Q: The target is phytoene synthase from Sphingomonas: MFNIDDAMADVVLKARDPALAAIKLAWWREQLQALDVTPPPAEPRLRAVSDHLIRNGVSGEQVSALEDGWLGVLHRDFDSASARGLILFGLLAQLLGEQKTEFQDLGRAWARADLARRTGETEWLRQGERTRVRVRRRMRPLTALAALALRDEERGFPLEPERTPGRSWALLRHRVSGRL

The starting antibody Fv is: VH: EVKLHQSGAELVNPGASVKISCKAPGYTFTVPTMEWVKQRPGHGLEWIGEINLSVGYTNYNEKFKDKATFTADTSSNTAYMQLSSLTSDDSAVYYCAKRSIIYWGQGTTVTVSS VL: DIELTQSPSSMYASLGERVTITCKASQDVVIYLNWFQQKPGKSPKTLIYHASKLADGVPSRFSGSGSGQDYSLIISSLEFEDMGIYYCLQYWKKPRTFGGGTKLELK

Folding the sequences together gives this model.
């Protein structure tokens, strides 16, 4: 799923023309929707969705909802843009057998920090609703991304460089304790 | 082709609430977002809002924020819309539709007696 | 909110005639525009999505064109079953908004 999200990010964030970006987003949505009824094309990311997500009960239609989040980025609609993370985390939780809405805040936090890091724009990094939870060990690889996002929200700009000892410690602490 | 099945017509008193269901057939997540539309003669069509059935994300048209509440039962692939504090202005046909409003339900007529 | 203005509001046409219905948006909707048909007492049926793509099971006499703010639905050769009301819908921004409809009647 993250590879598809990255493809949509490249379409939106590297585009000079919002209309062209939107047409390319629509192409990704259609390709993902088509996976529910036809074999995947040669495109490696679409093949990965077919092989790993659809076989495990996450439909191409469900993954295609990431388009709404990226349209939110184009419109600078902060609720829709952060909901991209809610959608992505919710679908990944479904794959892991968890259908808890408790990951909504974590997904939104991840999406806000992700956009701030990709764009360098301070307006994407906003404090949101924050529920302190202890995450089950099974979910910790996914929620580790949210641990870094919450750290970015607390520290603000300038954003901490990637791969610092502080970020490494945040990941290790979360892996061991499950706390956010 | 996805066919959406809505609950039957409702006759209700002013001030009451009504809950409309919309069920997508088949497997759990073929309809990740359900959209709701109101059709009233002389007033055209109005978008009420949406719910993502997989994750429960909701977004409401501001005109309907205090009128409509969306819920979902992901195990049955069913979306619900509750309309509260009913008045005669709420008498209409209500449709559910699949994301991007491509596939439509059959409609649910709500009649508020006065 | 994005306002959609359909023209004409109603029309009469003969079997076999080419029919064109227009939808003008108050702002650019970037091909995020659908056309649907509603017959009396029936639920809506989508004909065209993404401005120009034919929905599954819709006859090829239907086509859509346009971009930006100006969109058209075209019926190349009108058939008896094409009577009804035609609507445009934008889903570029929320709230989603609808055209006022075009009533198509046979002569």

A: None of these binders has been made or tested, and all structures and binding effects are predictions.

Q: Numbering each chain sequentially, how does the candidate with heavy R99->L and light Y32->M compare with the starting template?

A: It probably underperforms it by far. Heavy R99, in CDR-H3, forms salt bridges with target E67 and D68. Light Y32, in CDR-L1, hydrogen-bonds to target E67 and the A22 backbone. Neither new side chain can make such bonds, but the candidate has no reliable pose, and either substitution could be responsible.

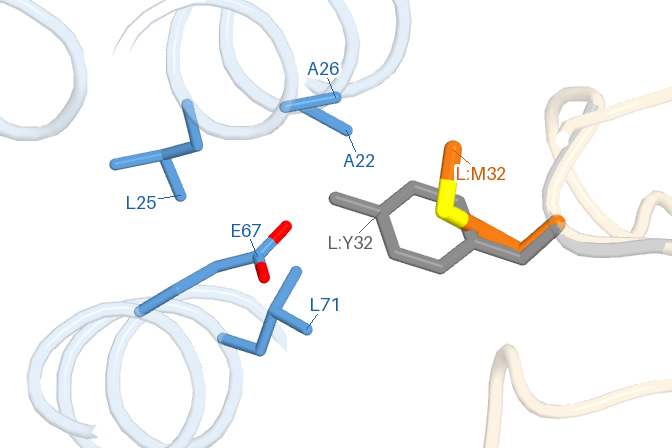
Light Y32->M is overlaid on the earlier pose near target A22, E67 and L71, with the old side chain gray, the new orange and the target blue. Dashes in these pictures mark polar contacts in a single prediction; the text counts only contacts that most of the models share.

Q: Do heavy F29->A and N52->D together improve or worsen binding?

A: They are predicted to worsen it greatly, leaving the pose uncertain. Heavy F29, in CDR-H1, rests against target Q62 and Q94, while heavy N52, in CDR-H2, grazes A65 and I87. Aspartate may be unwelcome near acidic target D68, though the pair hides its individual effect.

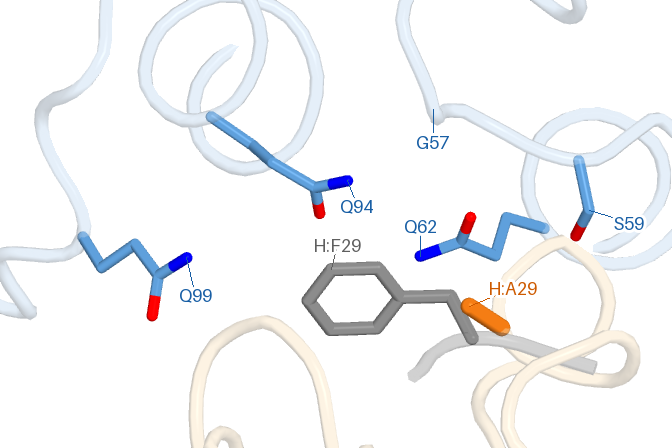
Heavy F29->A is overlaid on the earlier pose near target S59, Q62 and Q94.

Q: Is light Y32->F with light A55->K an upgrade or a downgrade?

A: A large predicted downgrade, with no dependable pose. Phenylalanine keeps the ring that lies against target A22 and L71 but lacks the hydrogen-bonding hydroxyl. Light A55, in CDR-L2, has no lasting target contact, so the hydroxyl is the likelier loss, although the added lysine could also matter.

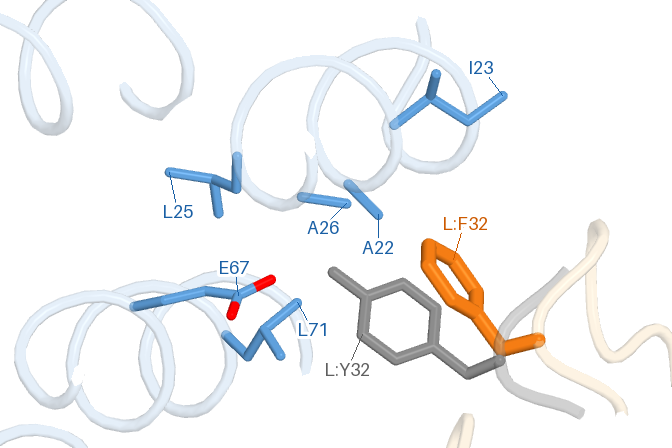
Light Y32->F appears with target A22, E67 and L71.

Q: How do heavy T30->R and light H50->W compare with the template?

A: This candidate probably falls far short. Heavy T30 only brushes target S59 and E61. Light H50, in CDR-L2, sits against A26, R29 and E30 and hydrogen-bonds to R29. Both replacements are bulkier and might crowd the interface, but no trustworthy pose emerges to show it.

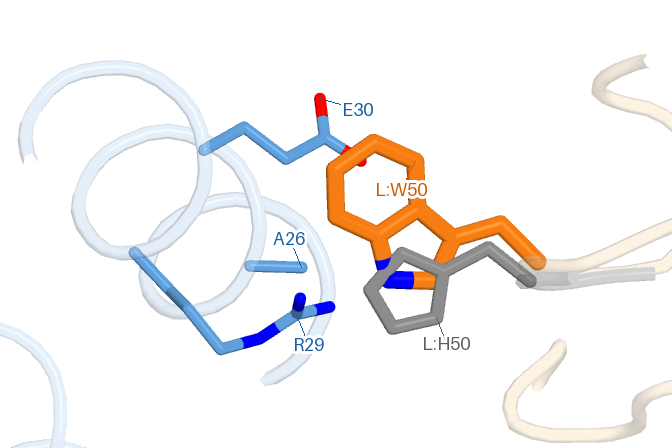
Light H50->W is overlaid on the earlier pose near target A26, R29 and E30.

Q: Do heavy F29->S and light V30->N help or hurt binding?

A: They are predicted to help, and this candidate becomes the template. Heavy S29 merely grazes target S59, giving up the backbone hydrogen bond there and the packing on Q62 and Q94. Light N30 keeps valine's contact with target A19 but loses A22. These thinner contacts don't explain the gain. The ring is evidently dispensable here, which casts more suspicion on the earlier heavy N52->D.

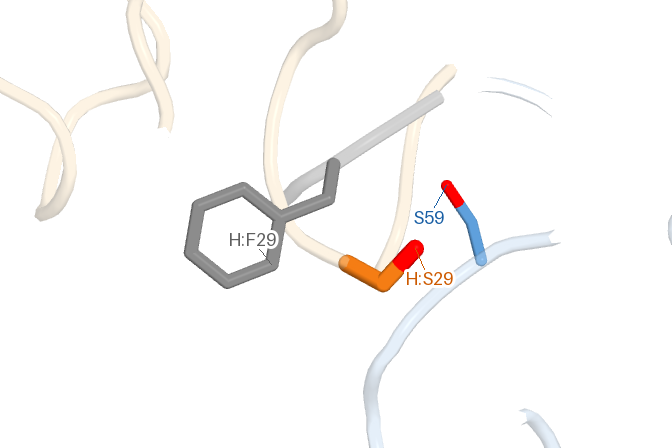
Heavy F29->S appears by target S59, with the old binder overlaid on the new pose.

Q: Is light Y32->M with light K94->G a step up or down?

A: A long step down in the predictions, without a credible pose. Methionine gives up tyrosine's hydrogen bonds and its ring against target A22, A26, E67 and L71. Light K94, in CDR-L3, only skims S80, though glycine could loosen that loop. Every candidate lacking light Y32 fares badly, but each carries a second substitution.

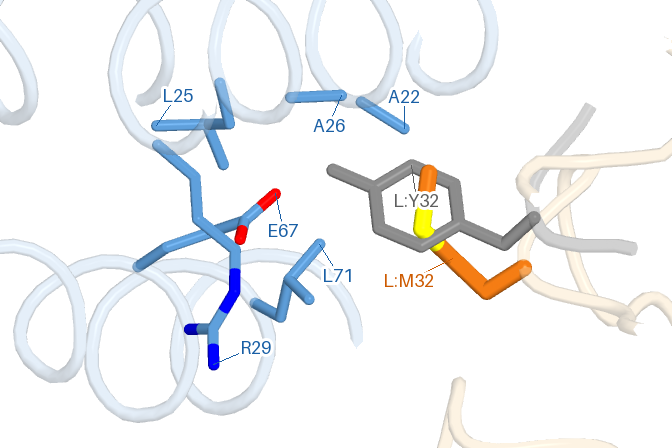
Light Y32->M appears with target A22, A26, E67 and L71.

Q: How does heavy R99->G alone measure against the template?

A: It probably does far worse, and its placement is unresolved. Glycine removes the salt bridges to target E67 and D68 and the hydrogen bonding to S64. This substitution isolates the arginine, whose long, positive side chain appears to anchor the binder on an acidic patch, despite target R29 nearby.

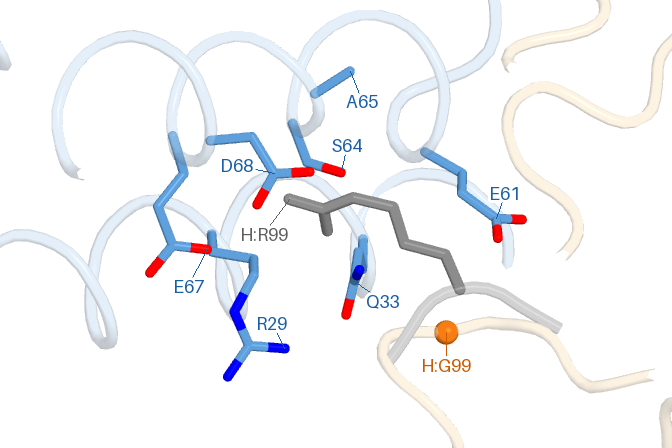
Heavy R99->G appears with target R29, S64, E67 and D68.

Q: Do heavy Y57->R and S100->Y strengthen or weaken binding?

A: They are expected to weaken it sharply, with no settled pose. Heavy Y57, in CDR-H2, hydrogen-bonds to target D79 and packs against A83 and L86. Arginine could pair with D79 but may suit those nonpolar neighbours poorly. Heavy S100, in CDR-H3, scarcely reaches target R29, and this pair cannot show what tyrosine does there.

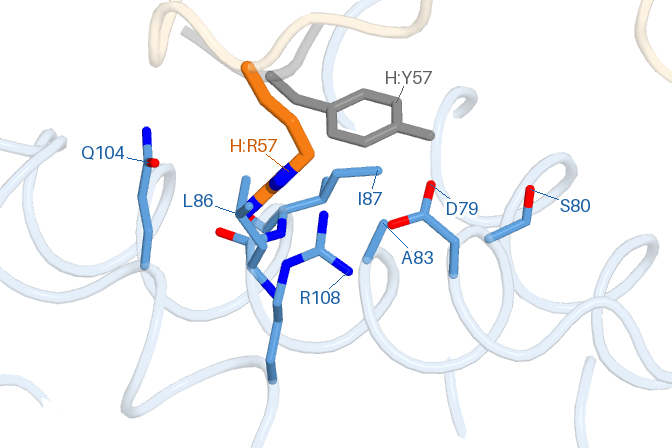
Heavy Y57->R is overlaid on the earlier pose near target D79, A83 and L86.

Q: Is heavy V55->T an upgrade or a downgrade?

A: A severe downgrade in the modelling, which finds no firm pose. Heavy V55, in CDR-H2, nestles among target L86, I87, G90 and L91, with a backbone hydrogen bond to Q104. Threonine has nearly the same shape but swaps a methyl for a hydroxyl, so burying a polar group in this greasy patch is the likely cost.

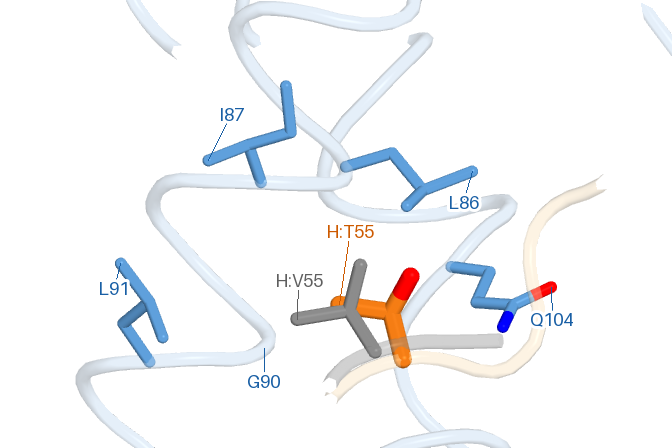
Heavy V55->T is overlaid on the earlier pose near target L86, I87, G90 and L91.

Q: Where do heavy S54->G and light K94->L stand against the template?

A: Probably far behind, with the pose in doubt. Heavy S54 hydrogen-bonds to target Q62 and, through its backbone, to K100. Glycine loses the hydroxyl and adds flexibility beside heavy V55. Leucine removes the charge of light K94, near target S80. Either change may contribute.

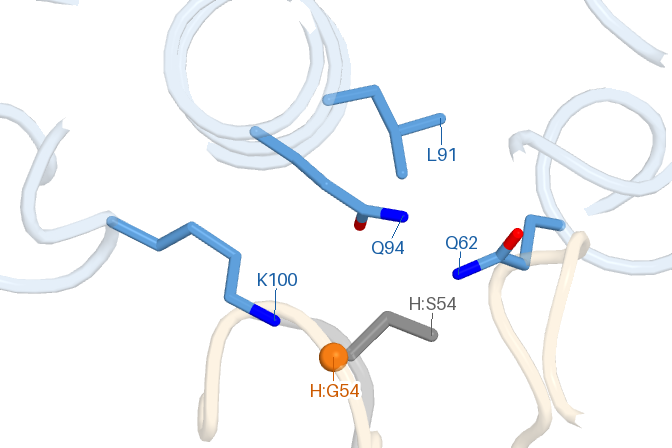
Heavy S54->G is overlaid on the earlier pose near target Q62 and K100.

Q: Do heavy T30->S and R99->S improve or worsen binding to the target?

A: They are predicted to worsen it greatly, and no convincing pose remains. Heavy T30 now leans on target Q62, and serine trims away its methyl. At heavy 99, serine is short and uncharged, so the lost salt bridges to target E67 and D68 could suffice as an explanation.

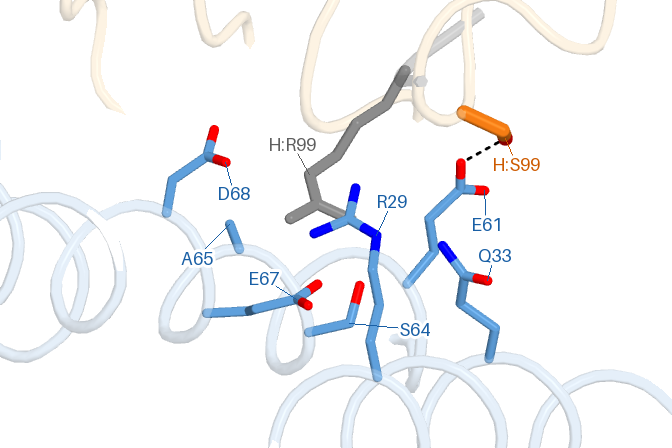
Heavy R99->S appears with target S64, E67 and D68.

Q: Is light Y91->N a gain or a loss?

A: Neither; it is a predicted sideways move, and the template stays. Light Y91, in CDR-L3, hardly meets target R29, and asparagine makes no persistent contact. Elsewhere, heavy R99 gains a salt bridge to target E61 and light H50 engages E30, without a net benefit. This ring seems to contribute little.

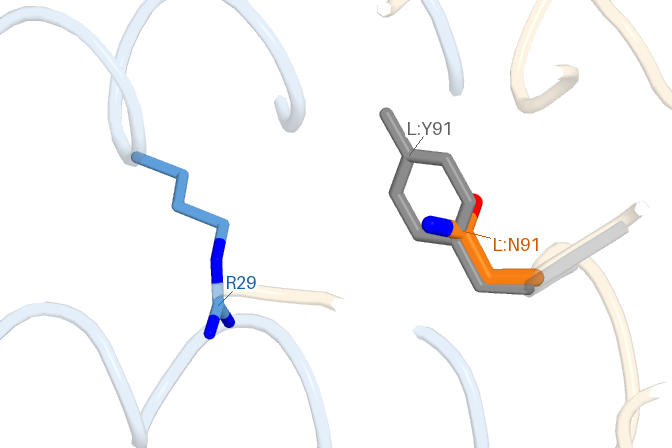
Light Y91->N appears with target R29.

Q: How do heavy R99->Q and light I31->L compare with the template?

A: They probably underperform it badly, yielding no reliable pose. Light I31 has only a glancing contact with target I23. Glutamine can hydrogen-bond but cannot form arginine's salt bridges with target E67 and D68. With the leucine, glycine and serine results, this suggests that heavy 99 needs both charge and reach.

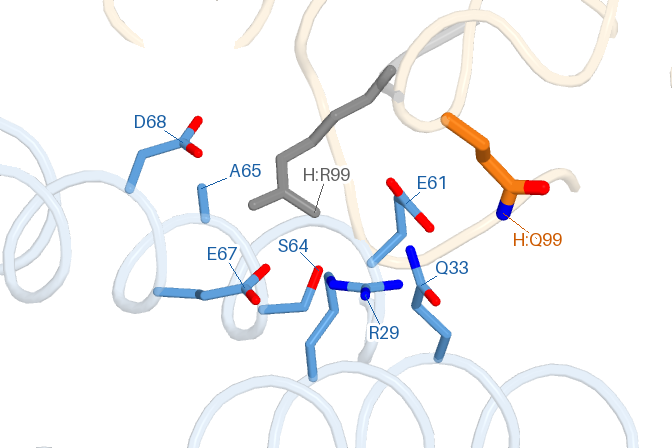
Heavy R99->Q is overlaid on the earlier pose near target S64, E67 and D68.

Q: Does heavy P32->A improve or worsen binding?

A: It is predicted to improve it, and joins the template. In CDR-H1, proline packs against target E61, whereas alanine reaches both E61 and Q62. Meanwhile, the salt bridge to target D68 passes from heavy R99 to light K94. Removing proline's backbone constraint may let the loop settle more comfortably.

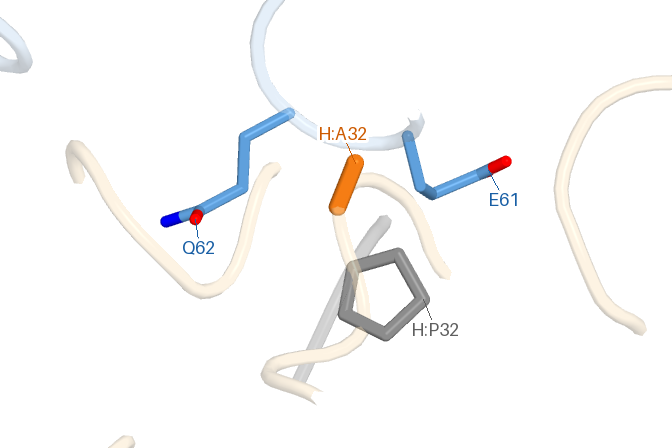
Heavy P32->A appears with target E61 and Q62.

Q: Is heavy S100->Y with light L33->F an upgrade or a downgrade?

A: A predicted upgrade, and both are kept. Heavy S100 has no stable contact in this template, while tyrosine packs against target R29 and E67 and hydrogen-bonds to E67. Heavy R99 moves away from the like-charged R29, though light R96 loses a salt bridge to target D68. Light 33 makes no steady target contact before or after. Tyrosine is the plausible contributor, but phenylalanine could act indirectly. The earlier setback with this tyrosine may therefore stem from heavy Y57->R.

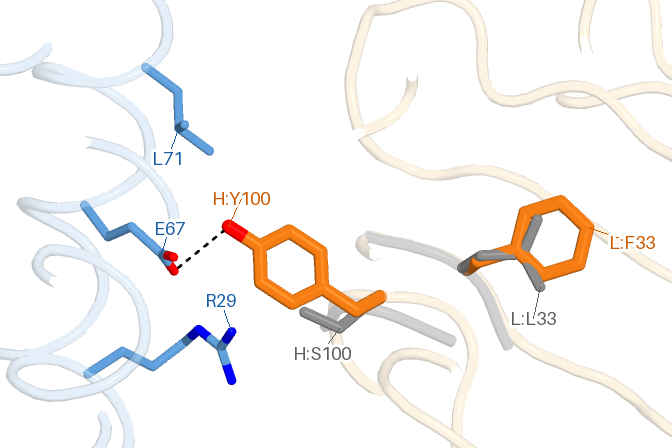
Heavy S100->Y and light L33->F appear with target R29, E67 and L71.

Q: Which design is best overall?

A: The last candidate, carrying heavy F29->S, P32->A and S100->Y with light V30->N and L33->F. It has a confidently modelled interface and is predicted to bind far better than the start: VH: EVKLHQSGAELVNPGASVKISCKAPGYTSTVATMEWVKQRPGHGLEWIGEINLSVGYTNYNEKFKDKATFTADTSSNTAYMQLSSLTSDDSAVYYCAKRYIIYWGQGTTVTVSS VL: DIELTQSPSSMYASLGERVTITCKASQDVNIYFNWFQQKPGKSPKTLIYHASKLADGVPSRFSGSGSGQDYSLIISSLEFEDMGIYYCLQYWKKPRTFGGGTKLELK

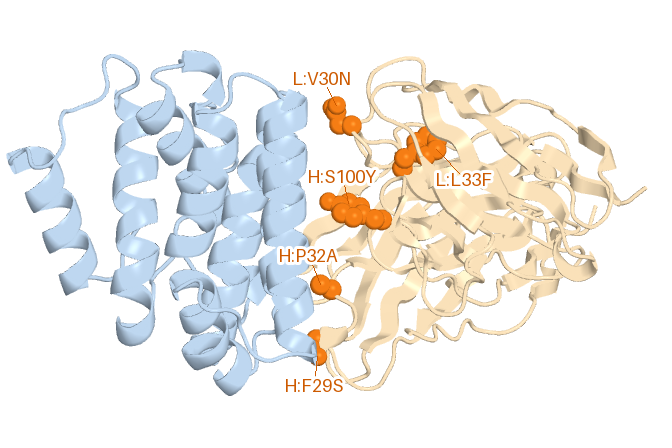
The final complex has the target pale blue, the binder pale orange and the side chains changed from the start as orange spheres.

Q: What does this target want from a binder?

A: The predictions favor arginine at heavy 99, pairing with target E61 and E67, and tyrosines at light 32 and heavy 100 that combine ring packing with hydrogen bonds to E67. They favor nonpolar valine at heavy 55 against target L86, I87, G90 and L91, and small alanine at heavy 32 by E61 and Q62.

Heavy S54 and Y57 supply hydrogen bonds to target Q62 and D79. Light W92 packs on target A22, L71 and H75, and light K53 and K94 pair with E30 and D68, though none of these is changed alone. Heavy 29 and light 91 need no ring.

The clearest things to avoid are losing heavy R99 and making heavy 55 polar. Paired substitutions also caution, less firmly, against replacing light Y32 or heavy Y57, or placing an acid at heavy 52.